The target is the S-adenosylmethionine decarboxylase proenzyme from Negativicutes.

Target sequence: MKIIARHLTADLYNCKENKLLDMEMTVASLRRLTEEAGLHILQVDTQVIEKGHFVVLLALKEGHLALHTYTELRYAAGDIFLCDADAEPETLFKGLRSFFKPEKIRTTFLKRGDFGKAKDMKPKIKSRVAPLRRIHNTGAKVIRLLARRNRKKNF

Starting binder: DEYDVELYDPETNSEYTAQGLTEDEIAQWVIRTGDLKDEDGRRAKNLNFHYDDDGDIIAAEVIDEDQ

Folding the sequences together gives this model.
């Protein structure tokens, strides 16, 4: 089975305010990140929706990237959709995190496509829920991070 | 079987979720998300999953490629 597309949504909380205001630098950063990832920009659209809120849209040969910033909320919302089985939207997201420097993030990853197979047209098989031993509950199974990453100190 | 998955990184206060992944897809997604490396600093190839009594995946770690 071949994944046709990889789709990542990102919520960036408590971003640096000067970055959220800077549409020109945001566009420049997105161009650099996409080109360094080997992606091909077809069009960049920007608009100021209202004071403290702008949108950037990138049309790519491989898919698209959308970003909304909300300066007064210190929030940015990203949407990365790549129609390439080898594409890694996580790399673009890490660049967004480095630029906006949020204090907290949430992402959701979705596989998309493979429409040529009958099983992809059937309802998704039910998810499993791990026993709750965590502070938060997302309705999904809980998976800890790898021990190798935990060797870095967070104090 | 397919899983809905949650991964938390306390170093960056980052919550990552994924929906409808098989075990092999979970491994690749975790590797990409965490930029996990092997001992030589190259992209990790394999993870060893740890399971609870219900068969849910509760942890993963980078291991050699024989897993």
């Amino acid at each position: 089975m071949k994944i046709i597309a990889r789709h990542l949504t990102a919520d960036l909380y408590n971003c640096k305010e000067n970055k959220l205001l800077d549409m020109e630098m945001t566009v420049a950063s997105l161009r650099r990140l996409t080109e360094e990832a080997g992606l091909h920009i077809l069009q960049v659209d920007t608009q100021v929706i209202e004071k403290g809120h702008f949108v950037v849209l990138l049309a790519l040969k491989e898919g698209h990237l959308a970003l909304h910033t909300y300066t007064e909320l210190r929030y940015a919302a990203g949407d990365i959709f790549l129609c390439d089985a080898d594409a890694e939207p996580e790399t673009l997201f890490k660049g967004l995190r480095s630029f906006f420097k949020p204090e907290k993030i949430r992402t959701t990853f979705l596989k998309r496509g493979d429409f040529g197979k009958a099983k992809d047209m059937k309802p998704k098989i039910k998810s499993r829920v791990a026993p709750l031993r965590r502070i938060h509950n997302t309705g999904a199974k809980v998976i800890r991070l790898l021990a190798r990453r935990n060797r870095k100190k967070n104090f | 079987d397919e899983y809905d998955v949650e991964l938390y990184d306390p170093e960056t206060n980052s919550e990552y979720t994924a929906q409808g992944l098989t075990e092999d897809e979970i491994a690749q997604w975790v590797i990409r998300t965490g930029d996990l490396k092997d001992e030589d600093g190259r992209r990790a190839k394999n993870l060893n999953f740890h399971y609870d009594d219900d068969g849910d995946i509760i942890a993963a770690e980078v291991i050699d490629e024989d897993q």

All structures and binding effects here were computed, not measured, and may be mistaken.

## Round 1: Tyr16His

Tyr16, on the binder's second strand, hydrogen-bonded to target Arg97 and lay against Ile105 and Thr107. Replacing it with histidine was predicted to strengthen binding, and this variant became the current lead. In a shifted pose, His16 met target Phe93 and hydrogen-bonded to Thr107, while binder Glu6 gained a salt bridge to target Arg148. The smaller polar ring may fit better where the target's helix meets its strand.

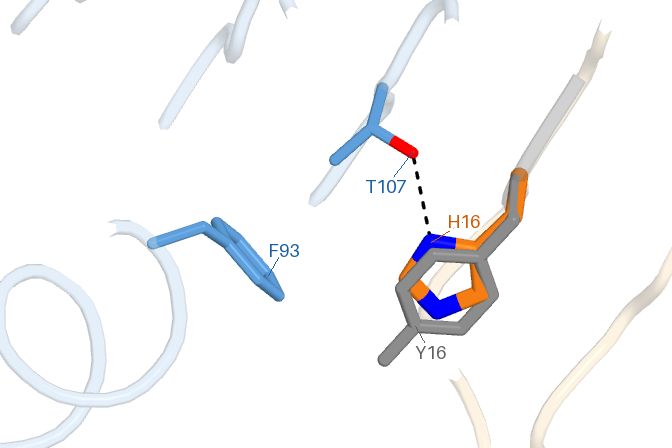
Tyr16His beside target Phe93 and Thr107, with the old side chain gray, the new one orange and target residues blue. Here and below, any dashes link polar atoms that lie close in one sampled model; only those that persist from model to model count as bonds in the text.

## Round 2: Gly55Pro

Proline replaced Gly55, a fourth-strand residue that only grazed target Arg149. Predicted binding was about the same, so the current lead stayed. Pro55 found no lasting partner. The pose moved, gaining contacts along target Ile143 to Leu145 and losing others at Arg148 and Lys104, perhaps an even trade.

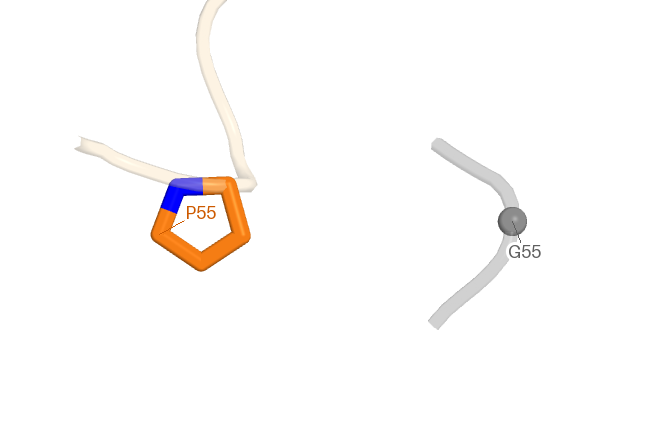
Gly55Pro, with no target residue near enough to be drawn.

## Round 3: Leu21His

Leu21, on the second strand, rested against target Phe109. Histidine here made a poorer predicted binder and was not kept. It reached both Phe109 and Lys111, but the pose shifted, and binder Gln19 lost its backbone hydrogen bond to target Phe109 and its contact with Leu110. A polar ring probably suits this hydrophobic spot less well than leucine does.

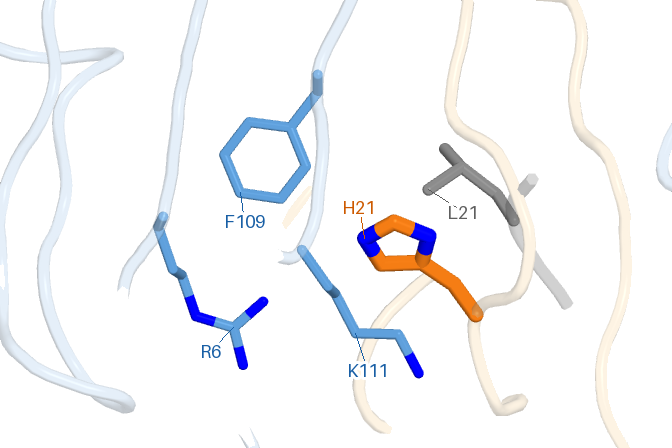
Leu21His with target Arg6, Phe109 and Lys111.

## Round 4: Trp29Val

Trp29 leaned on target Phe109 from the binder's helix. Its replacement by valine was predicted to destabilize the complex severely, and tryptophan stayed. Val29 still touched Phe109, but the binder moved and its Gln19 again lost hold of the target strand. Valine likely cannot fill the space of an indole, and its branched side chain is also less at home in a helix.

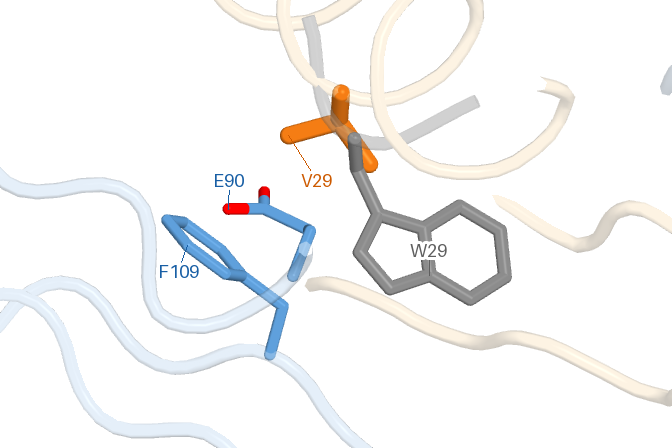
Trp29Val with target Glu90 and Phe109.

## Round 5: Tyr3His

On the first strand, Tyr3 lay along target Ala147, Arg148 and Arg149, hydrogen-bonding to the last. Histidine was computed to be favorable and entered the current lead. It kept the same neighbors without the hydrogen bond, and binder Glu6 lost its salt bridge to target Arg148. These contacts do not explain the gain.

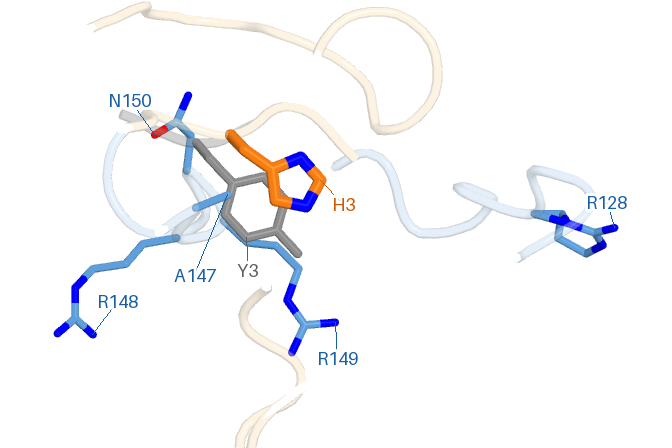
Tyr3His with target Arg128 and Ala147 through Asn150.

## Round 6: Leu21Asp

Binder Leu21, now touching target Lys111 as well as Phe109, was changed to aspartate. The variant was far inferior by the score and was dropped. It could not be placed reliably on the target, so its contacts are unknown. Together with the histidine result, this suggests that the position needs a nonpolar side chain, with a charge beside Phe109 being especially costly.

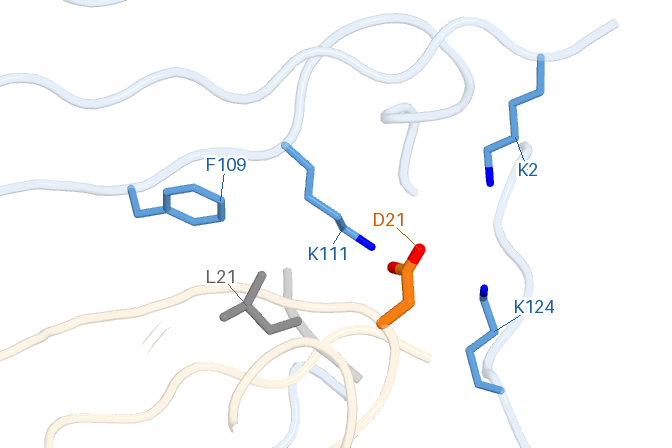
Leu21Asp laid onto the earlier pose, with target Lys2, Phe109, Lys111 and Lys124.

## Round 7: Thr33Ile

Thr33, in the binder's helix, made only glancing contact with target Glu90 and Lys94. Isoleucine left predicted binding essentially unchanged and was not adopted. It settled against Glu90 and Phe93 on the target's helix, and binder Leu7 gained contact with target Ile143 and Leu145. Binder Thr12 came away from target Arg97, possibly offsetting the added packing.

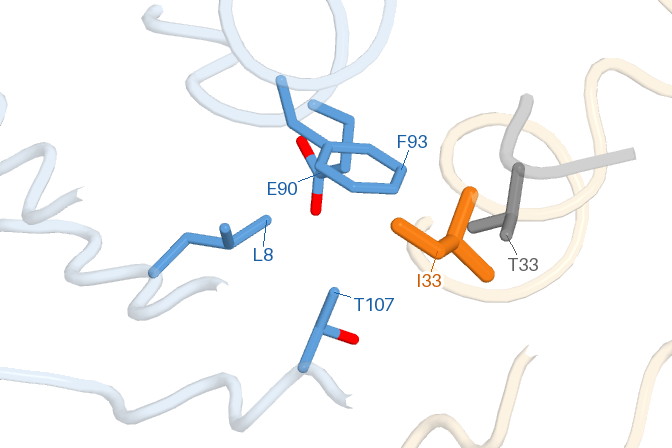
Thr33Ile with target Leu8, Glu90, Phe93 and Thr107.

## Round 8: Asp1Glu

The binder's N-terminal Asp1 formed a salt bridge with target Arg149. Lengthening it to glutamate was computed to be neutral, and the current lead stood. Glu1 held no steady contact, which suggests that the original bridge, at a probably mobile chain end, was worth little.

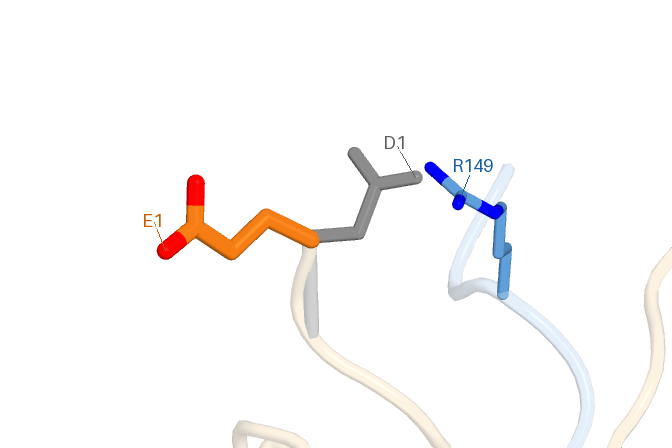
Asp1Glu with target Arg149.

## Round 9: Gly34Leu

Gly34, at the end of the binder's helix, had no consistent contact with the target. A leucine there was about level by the score and was set aside. Leu34 reached target Ile143, and binder Asp35 formed a salt bridge with target Lys94, but these additions were apparently insufficient by themselves.

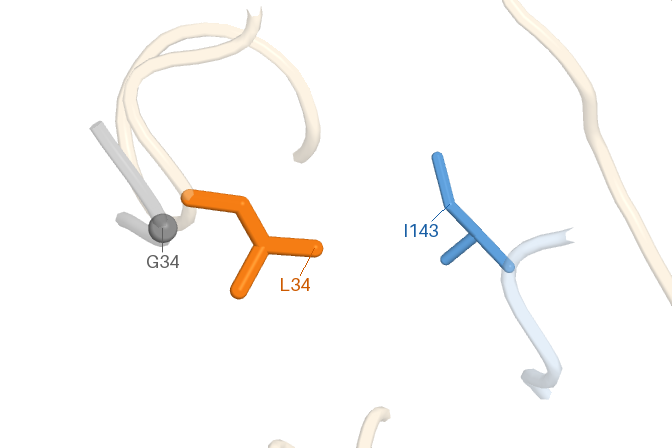
Gly34Leu with target Ile143.

## Round 10: Leu7Asp

Leu7, on the first strand, lightly brushed target Ile143, Arg144 and Leu145. Aspartate was predicted to weaken binding greatly, so leucine was retained. No dependable model of the complex emerged. A carboxylate is probably hard to accommodate near those hydrophobic target side chains, and aspartate, a poor strand former, may also disturb the binder's own sheet.

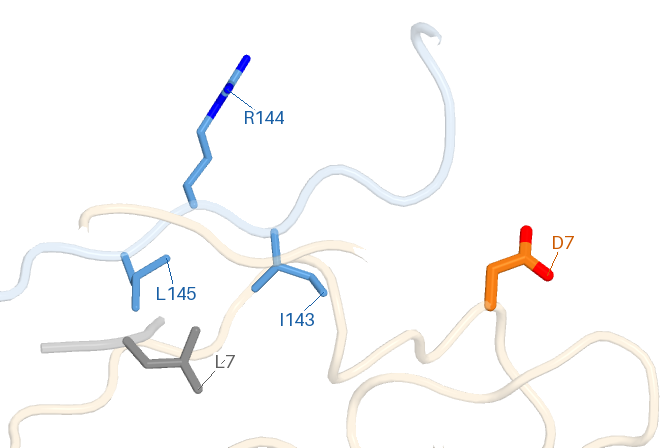
Leu7Asp laid onto the earlier pose, with target Ile143, Arg144 and Leu145.

## Round 11: Gly34Leu/His50Phe

This round combined leucine at Gly34, which had no steady partner, with phenylalanine at His50, a third-strand residue touching target Ile135. The pair made no appreciable difference to predicted binding and was not kept. Leu34 again met target Ile143, and Phe50 touched Ser127 as well as Ile135. Binder Leu21 and Glu25 lost their packing against target Lys111, which may have canceled any benefit.

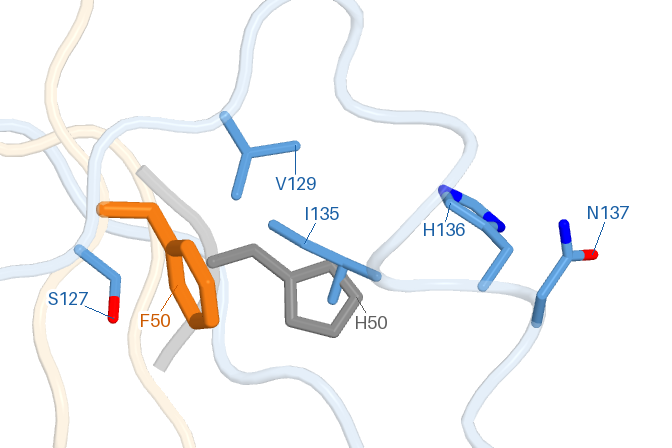
His50Phe with target Ser127, Val129 and Ile135 through Asn137.

## Round 12: His3Tyr/His50Phe

Binder His3, lying along target Ala147 to Arg149, reverted to tyrosine, while binder His50, beside target Ile135, became phenylalanine. The result was an equivalent predicted binder, leaving the current lead in place. Tyr3 kept the same partners, and Phe50 contacted target Ala130 and Ile135. New backbone hydrogen bonds joined binder Leu47 and Phe49 to target Lys126 and Arg128, without evident benefit.

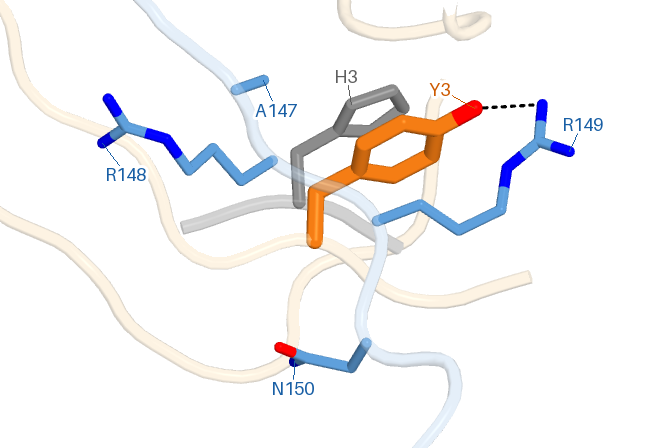
His3Tyr with target Ala147 through Asn150.

## Round 13: Thr33Ile/Gly34Leu

Isoleucine and leucine went into the binder's helix together, replacing Thr33, which skimmed target Glu90 and Lys94, and Gly34, which lacked a stable contact. The combination was predicted to stabilize the complex and became the current lead. Ile33 sat against target Glu90 and Phe93, and Leu34 against Ile143. Binder Asp35 gained the salt bridge to target Lys94, and binder Leu7 closed onto target Leu145.

Neither replacement had helped alone. Two small gains may have added up, or the adjacent side chains may form a continuous hydrophobic patch between the target's helix and its C-terminal strand.

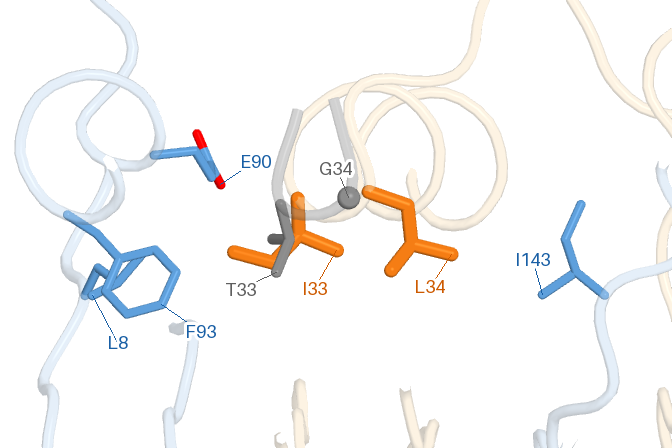
Thr33Ile/Gly34Leu with target Leu8, Glu90, Phe93 and Ile143.

## Round 14: His3Tyr

Binder His3, still against target Ala147 to Arg149, was returned to tyrosine on its own. The computed effect was negligible, and histidine stayed. Tyr3 covered the same residues, and binder Asp56 gained a hydrogen bond to the backbone of target Arg149. Histidine's earlier advantage therefore seems to depend on the surrounding sequence.

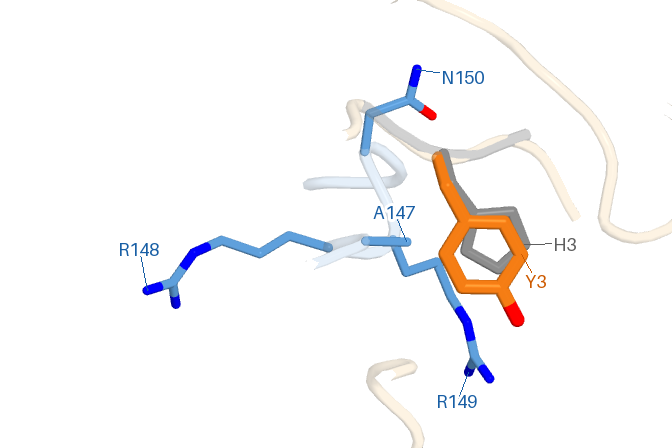
His3Tyr beside target Ala147, Arg148, Arg149 and Asn150.

## Round 15: Glu2Asp

Binder Glu2 made a salt bridge to target Lys111 and a backbone hydrogen bond to Asn150. Shortening it to aspartate neither strengthened nor weakened predicted binding appreciably, so glutamate remained. Asp2 kept the backbone bond but lost the bridge, perhaps cheaply because binder Glu25 also paired with that lysine.

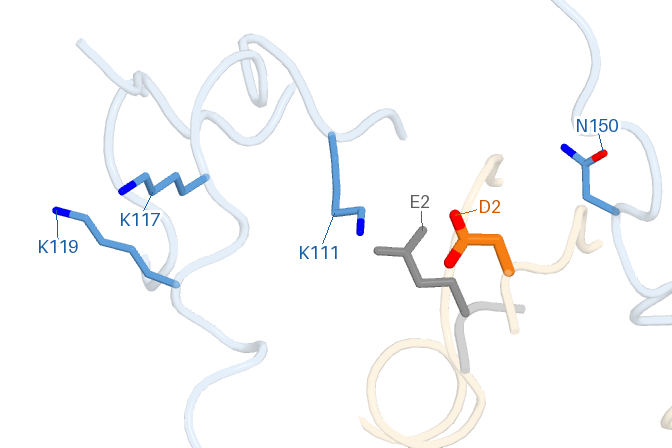
Glu2Asp with target Lys111, Lys117, Lys119 and Asn150.

## Round 16: Gln19Trp

Gln19, on the second strand, paired its backbone with target Phe109 and lay against Leu110. Tryptophan was comparable by the score and was not carried forward. It preserved both interactions, although binder Thr17 lost side-chain hydrogen bonds to target Thr107 and Thr108. The backbone likely matters more here than the side chain.

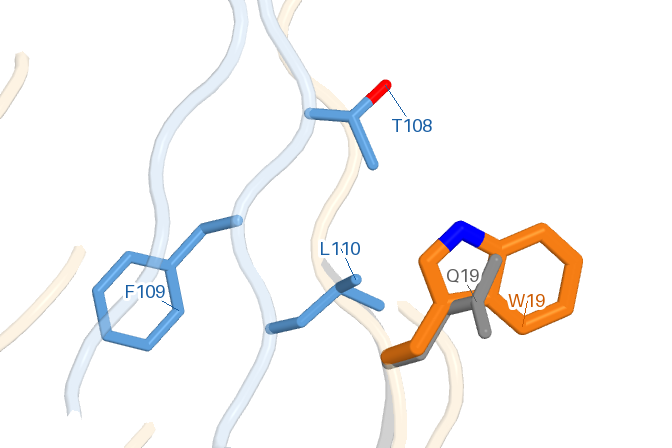
Gln19Trp with target Thr108, Phe109 and Leu110.

## The final design and what the target favors

The best design was that of round 13, carrying Tyr3His/Tyr16His/Thr33Ile/Gly34Leu, and it was a far better predicted binder than the start.

Final binder: DEHDVELYDPETNSEHTAQGLTEDEIAQWVIRILDLKDEDGRRAKNLNFHYDDDGDIIAAEVIDEDQ

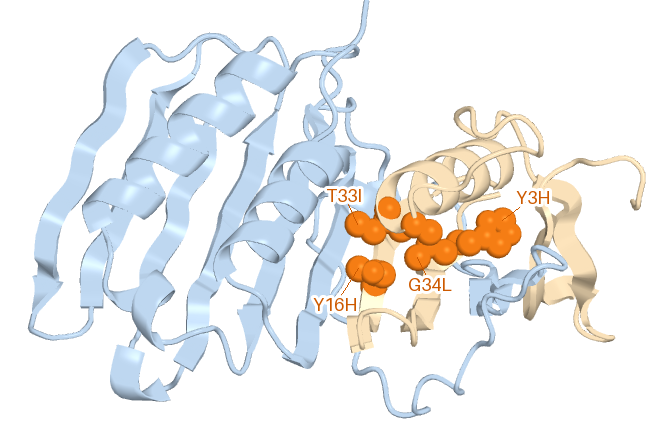
The final complex, with the target pale blue, the binder pale orange and side chains that differ from the start as orange spheres.

The final interface, modeled with confidence, rested on backbone pairing along two target segments. The binder's second strand ran beside target Ile105 to Lys111, while its first and fourth strands paired with target Ile143 to Arg148. The predictions favor preserving this framework and surrounding it with hydrophobic side chains: binder Leu21 and a bulky Trp29 at target Phe109, binder Leu7 at target Leu145, and binder Ile33 and Leu34 together at target Phe93 and Ile143. At binder position 16, they prefer histidine, a compact hydrogen-bonding ring, to tyrosine.

Binder positions 1, 2, 19 and 55 tolerated the replacements tried, as did position 50 in combinations, and position 3 ultimately accepted either ring. The salt bridges from the binder's first two residues each appeared dispensable, and extra contacts often brought no predicted gain. Above all, the predictions argue against a polar or charged residue at binder position 21, an aspartate at 7, and a small side chain such as valine at 29.